How can a small helical protein cover a surface where greasy side chains lie among glutamates, and still satisfy the polar groups of the neighbouring strands and loops? That was the problem posed by this site on a thioredoxin domain-containing protein from Lactobacillales. Every structure and binding effect described here was a computational prediction, with nothing measured.

Target sequence: MEKNNENGMLIPQTLEEFASLVETGTHVFYFTADWCGDCVYLKPHLADIVATFPKIDFVEINRDKFIEACESMQIFGIPSLVIVRDGQEVARFVDKNRKTKGEVLSFLHTYL

Starting binder, 78 residues: MNFDNLTIEDMKKALEFLEKEAEKYKNAKTKKGQQAYRAFSMNALALKVMIKKKASLKRLRRLLKFVHKMYKRLKKAA

A model of the two together, with the target as the first chain:
């Protein structure tokens, strides 16, 4: 069973839970790490972002704990977002740059 | 292809196929090649995990049907 963080995101505890989220449903995967200066810039806005899309399950992935998942999805920088629906990558916002709330909302509104 | 008759052994062979396809695109420089890598690698990982945990054949067949459709689209685009 996944835990929810303070922002309302699912936190898979195992690679099996991650695989299940990839296979079925529409999820926004949010990639972060314990040490991530650019993630701190986005962190205060995550709850508002999640609340904007109440029908969508957001999933937090710690890059350092899910190395295989990140490799399979080519996550080269954080913070990053990937939209997956029923095993298919719909879109990605993946790079090493910090991201603003507005940029993330624009991305999500475009593809959700 | 009839996915309703697939066995666990067929699923393991499908995993080997996905891993081999992912390897072909691992160092791709084009957007389409990178998309192919991710499509094969992400679904190979999901299939491997589901086989290891003995997920239901129904779930495995659904994933494999999606992957087969994706492979045919990528092959035609190449």
């Amino acid at each position: 069973m996944e835990k929810n963080n303070e922002n309302g995101m699912l936190i898979p505890q195992t690679l099996e839970e991650f695989a299940s989220l990839v296979e079925t449903g529409t999820h926004v995967f949010y990639f972060t790490a314990d040490w991530c200066g650019d993630c701190v810039y986005l962190k205060p806005h995550l709850a508002d972002i999640v609340a904007t899309f109440p029908k969508i399950d957001f999933v937090e992935i710690n890059r350092d704990k899910f190395i295989e998942a990140c490799e399979s999805m080519q996550i080269f920088g954080i913070p990053s977002l990937v939209i997956v629906r029923d095993g298919q990558e719909v879109a990605r916002f993946v790079d090493k740059n910090r991201k603003t709330k507005g940029e993330v909302l624009s991305f999500l509104h475009t593809y959700l | 292809m009839n996915f309703d008759n697939l066995t666990i052994e067929d699923m393991k062979k499908a995993l080997e196929f996905l891993e081999k396809e992912a390897e072909k695109y691992k160092n791709a420089k084009t957007k389409k090649g990178q998309q192919a890598y991710r499509a094969f690698s992400m679904n190979a990982l999901a299939l491997k995990v589901m086989i290891k945990k003995k997920a239901s054949l129904k779930r495995l067949r659904r994933l494999l049907k999606f992957v087969h459709k994706m492979y045919k689209r990528l092959k035609k685009a190449a």

The binder met the site with its second and third helices. Each trial was compared with the reference, the best design up to that point.

Trial 1 made Y37H+V49I in the binder's second helix. Tyr37 had rested on the target's Gln74, and Val49 on its Leu15, Glu16 and Ala19. Under these replacements, predicted affinity moved downward. No reliable bound arrangement emerged, so neither the smaller ring nor the bulkier aliphatic group could be singled out.

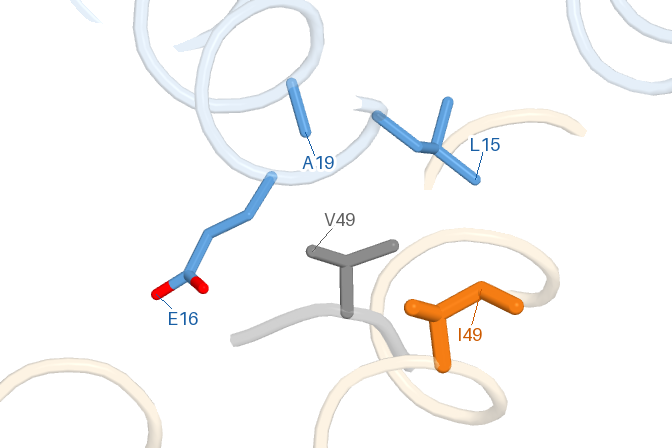
V49I beside target Leu15, Glu16 and Ala19, with the old side chain gray, the new one orange and target residues blue. Only one of the repeated predictions is pictured each time, with dashes for its possible hydrogen bonds; the discussion ignores those that don't recur across predictions.

Trial 2 made A46K, where the binder's alanine had touched target Ala19. Introduced into the reference, it produced no net change in predicted binding. The lysine reached Ala19 and Glu23, and binder Lys26 gained a backbone hydrogen bond to target Gln74. Losses of packing by binder Arg38, Met42 and Met50 may have offset this. Ala46 stayed.

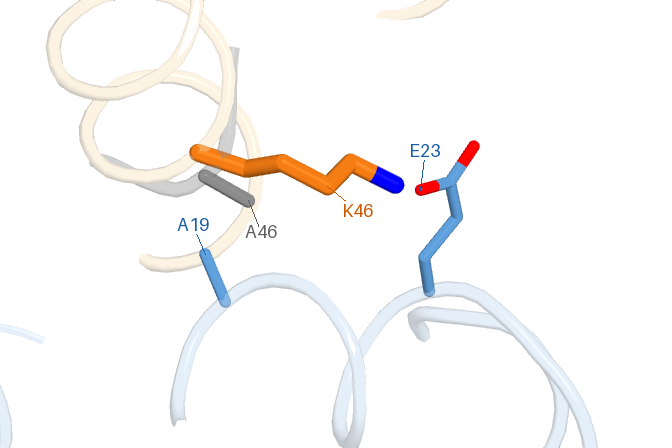
A46K with target Ala19 and Glu23.

Trial 3 made R38Y. The binder's arginine had lain against target Met73, Gln74 and the like-charged Arg92, hydrogen bonding to Gln74 and forming a salt bridge with Glu89. For predicted binding, the replacement was severely detrimental. The complex could not be modelled with confidence, perhaps because tyrosine lacked the charged, hydrogen-bonding tip of arginine.

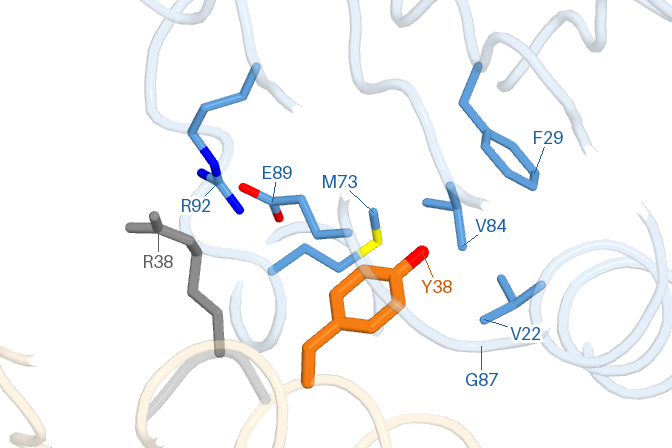
R38Y with target residues including Met73, Glu89 and Arg92.

Trial 4 made S41P, at a binder serine that had touched target Ser72 and hydrogen bonded to its backbone. The outcome was a large predicted loss of binding, with no dependable placement. Proline has no hydroxyl and probably also distorted the second helix.

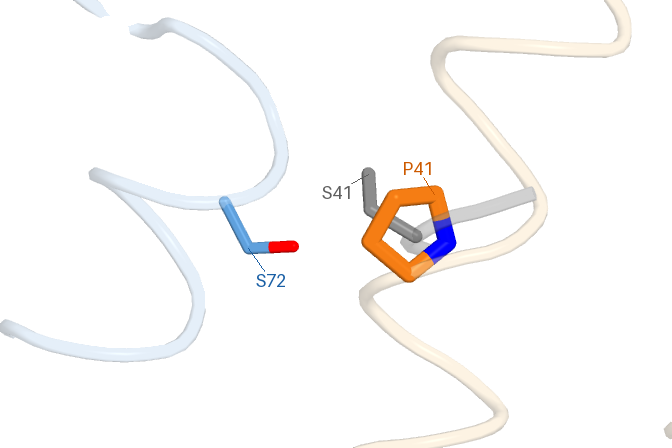
S41P with target Ser72.

Trial 5 made R38N+M42Y, changing the arginine that paired with target Glu89 and a methionine nestled against target Val22, Met73 and Val84. Predicted affinity fell steeply, and the binder's position became uncertain. Losing the arginine might have sufficed, leaving the tyrosine's effect unknown.

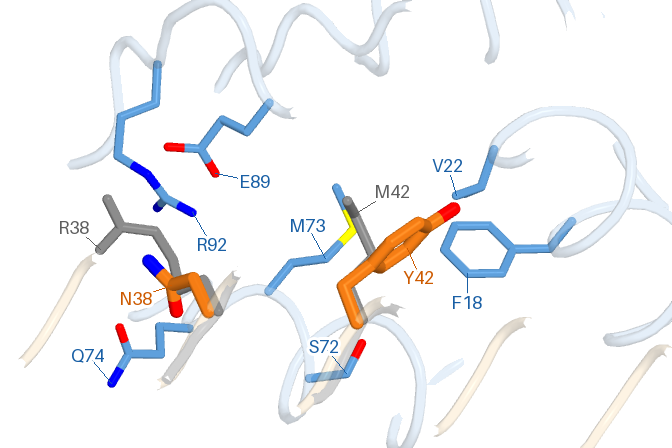
R38N+M42Y laid onto the earlier pose, with target residues including Val22, Met73 and Glu89.

Trial 6 made Q35K+M50F. Binder Gln35 had no persistent target contact, while Met50 had leaned on target Glu23. Introduced into the reference, the pair produced a predicted gain in binding. Phe50 spread over target Ala19, Ser20 and Glu23, Lys35 found no lasting partner, and binder Arg59 lost its salt bridge to Glu23. Broader coverage of the target helix by the ring was a plausible cause, although neither replacement was tested alone. Both entered the reference.

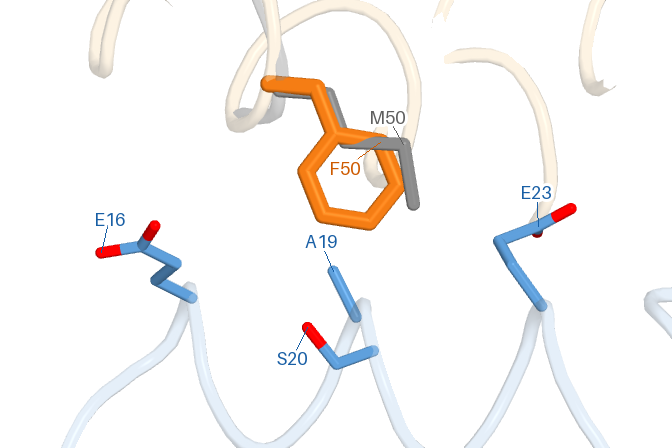
M50F with target Glu16, Ala19, Ser20 and Glu23.

Trial 7 made R38Q+L63R. Arg38 had still bonded to target Gln74 and Glu89, and Leu63, in the binder's third helix, had touched target Glu23. As far as predicted binding went, the pair was strongly detrimental. No credible complex remained to show whether the new arginine could reach Glu23.

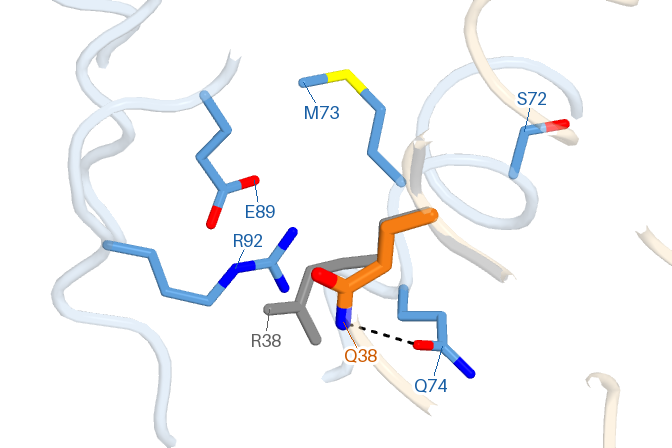
R38Q with target residues including Gln74, Glu89 and Arg92.

Trial 8 made A46D, at an alanine that now sat against target Glu23. The outcome was a large loss of predicted binding and an unresolved binding position. Since lysine had been tolerated here, repulsion between the aspartate and Glu23 seemed a likelier explanation than size.

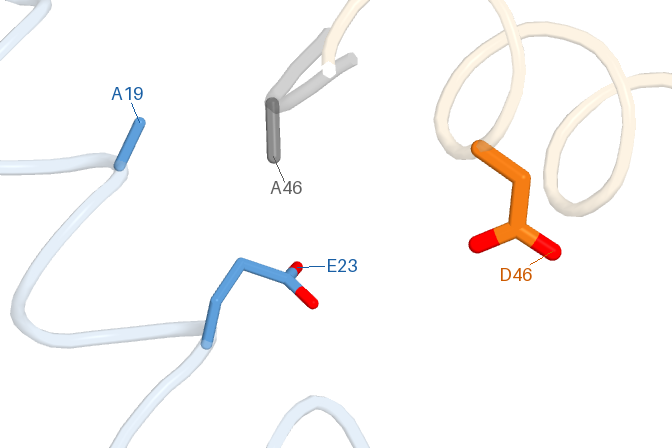
A46D laid onto the earlier pose, with target Ala19 and Glu23.

Trial 9 made R38K+F50Y, altering the binder's partner for target Glu89 and the ring covering target Ala19, Ser20 and Glu23. Under these replacements, predicted affinity dropped sharply, with no trustworthy docking. Lysine kept the charge but not arginine's spread of hydrogen-bond donors, and tyrosine added a hydroxyl that might have been hard to accommodate. Either could have been responsible.

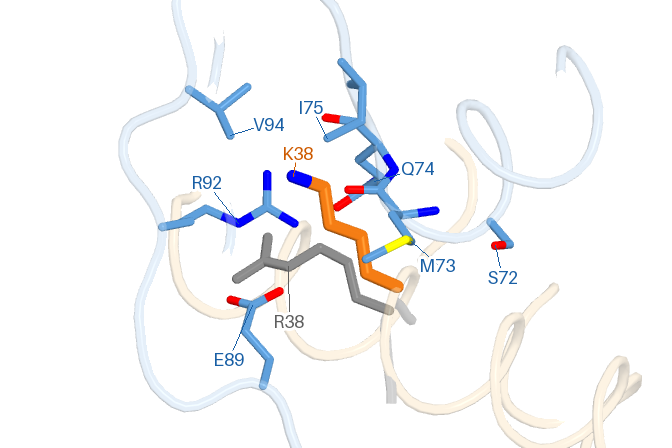
R38K laid onto the earlier pose, with target residues including Gln74, Glu89 and Arg92.

Trial 10 made S41T+R59K. Binder Ser41 had hydrogen bonded to the backbone of target Ser72, and Arg59 to target Ser20. Together the replacements produced no net change in predicted binding. Threonine preserved the serine's contacts, whereas lysine only grazed Ser20. This suggested that a small hydroxyl side chain sufficed at 41 and that the Ser20 bond was dispensable. The reference was unchanged.

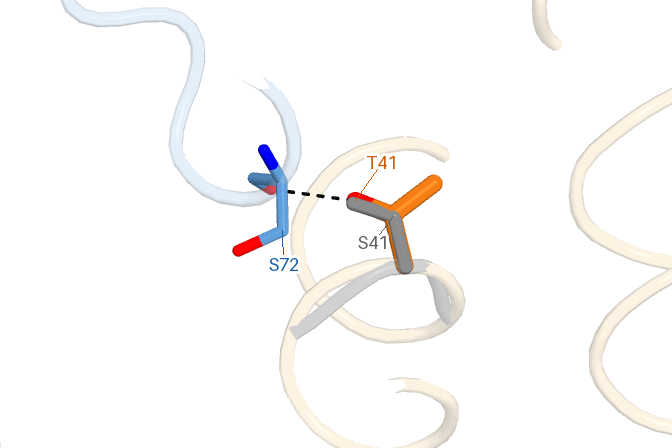
S41T with target Ser72.

Trial 11 made R38Q alone, at the arginine contacting target Met73, Gln74, Glu89 and Arg92. For predicted binding it was highly detrimental, and no convincing complex formed. This replacement was thus enough to account for trial 7. Glutamine can hydrogen bond but is shorter and neutral; the arginine's reach and charge apparently outweighed any repulsion from Arg92.

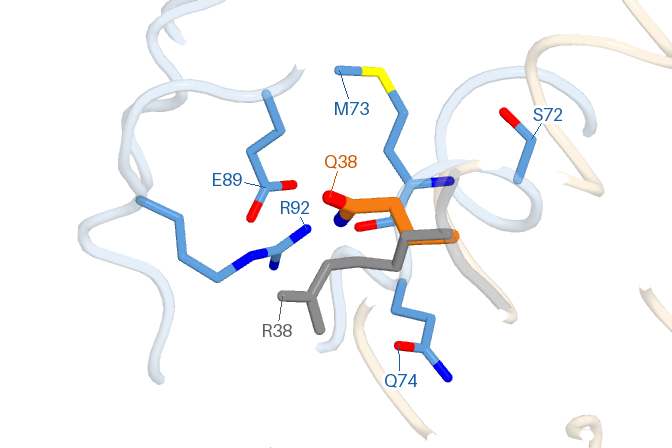
R38Q laid onto the earlier pose, with target residues including Gln74, Glu89 and Arg92.

Trial 12 made Q34T+F50H. Binder Gln34 had only brushed target Gln74, while Phe50 had covered Ala19, Ser20 and Glu23. The outcome was a large predicted loss, without a settled binding position. As in trial 9, a more polar ring at 50 accompanied the loss, but a second replacement again prevented attribution.

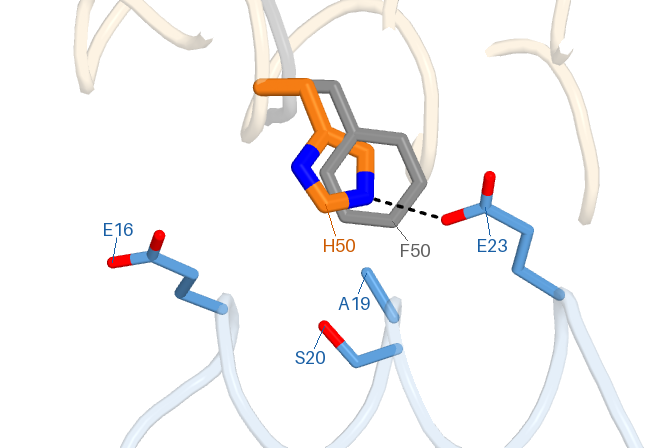
F50H with target Glu16, Ala19, Ser20 and Glu23.

Trial 13 made N43Q+A46L. Binder Asn43 had hydrogen bonded to the backbone of target Gly87, and Ala46 had touched Glu23. Under this pair, predicted affinity moved downward. Gln43 kept the bond, Leu46 met target Ala19 and Val22, and binder Arg59 regained its salt bridge. However, binder Ser41 lost its bond to Ser72, Met42 left Val84, and Leu45 left Leu15. The branched leucine may have pried the helix away in a manner that flexible lysine had not.

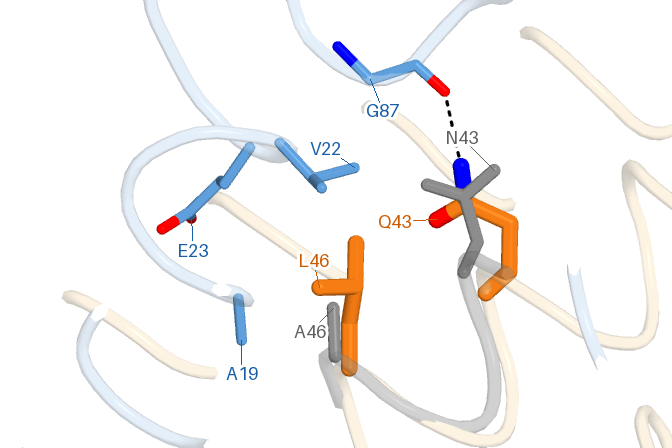
N43Q+A46L with target Ala19, Val22, Glu23 and Gly87.

Trial 14 made K48R, at a binder lysine that had formed a salt bridge with target Glu68. Introduced into the reference, it produced a large predicted gain in binding. Arg48 itself held no lasting target contact, but the binder shifted. Its Lys35 bonded to the backbone of target Glu89, Ser41 traded its backbone bond for another hydrogen bond to Ser72, and Met42 moved from Val22 and Val84 to Phe18. The new seating may have fitted better, though the contacts did not explain why arginine caused it. K48R was carried forward.

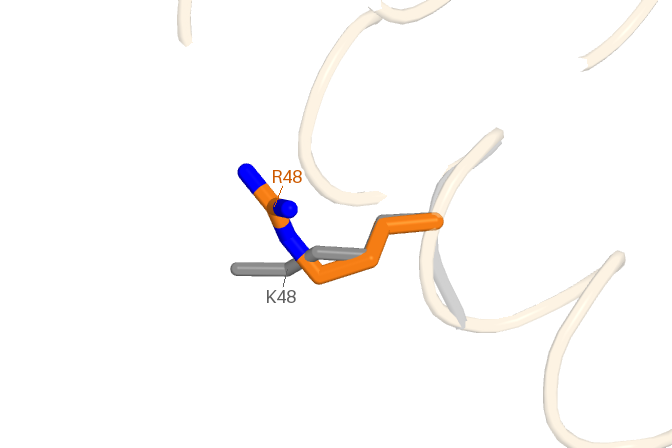
K48R, with the old binder laid onto the new pose and no target residue close enough to draw.

Trial 15 made L45K+A46T. Binder Leu45 had packed against target Leu15, Glu68 and Ala69, and Ala46 had lightly touched Leu15 and Ala19. As far as predicted binding went, the pair was very detrimental, leaving no reliable complex. Burying a charge near Leu15 could have been costly, as could a branched side chain at 46.

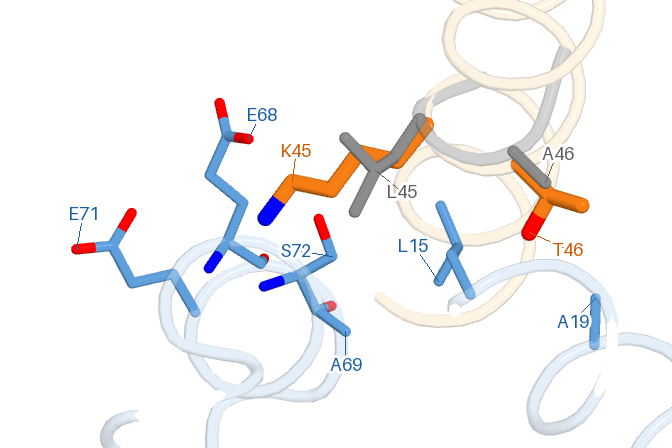
L45K+A46T laid onto the earlier pose, with target residues including Leu15, Ala19 and Glu68.

Trial 16 made M42V+F66R. Binder Met42 had contacted target Phe18, Ala69, Ser72 and Met73, and Phe66, in the third helix, had rested on Glu23 and Gly87. The outcome was a gain in predicted binding. Val42 fitted against Phe18, Val22, Ser72 and Met73, while Arg66 hydrogen bonded to the backbones of Glu23 and Asp86. Binder Ser41 and Asn43 recovered their bonds to the target backbone, although Arg38 lost its bond to Gln74. Compact packing, the new polar bonds, or both may have helped. Both replacements were kept.

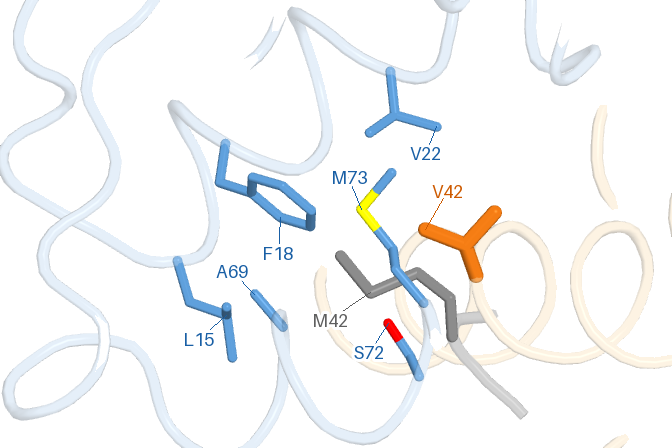
M42V with target residues including Phe18, Val22, Ser72 and Met73.

The best design overall carried Q35K+M42V+K48R+M50F+F66R. It had a confidently modelled interface and was predicted to bind far better than the start.

Final sequence: MNFDNLTIEDMKKALEFLEKEAEKYKNAKTKKGQKAYRAFSVNALALRVFIKKKASLKRLRRLLKRVHKMYKRLKKAA

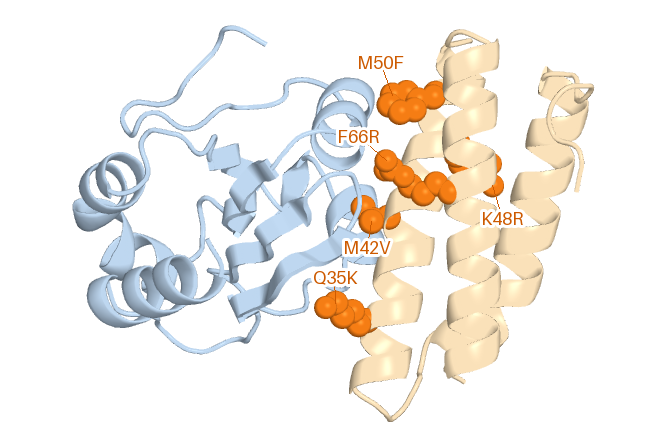
The whole final complex, with the target pale blue, the binder pale orange and side chains that differ from the start as orange spheres.

For this target, the predictions favored a binder whose second helix placed Arg38 against target Glu89, a small hydroxyl at 41 beside Ser72, and an amide at 43 beside the Gly87 backbone. They favored nonpolar Val42, Leu45 and Val49 over the target's Leu15, Phe18, Ala19, Val22 and Met73, with Phe50 covering Ala19 through Glu23. Alanine suited 46, where lysine was also tolerated, and arginine suited 48 through an apparently indirect effect. In the third helix, the preferred design used Arg59 and Arg62 to pair with target Glu23, and Arg66 to reach the target backbone.

The predictions argued most clearly against giving up Arg38, placing proline at 41, or placing aspartate at 46. On the weaker evidence of paired replacements, they also disfavored lysine at 45, branched side chains at 46 and more polar rings at 50.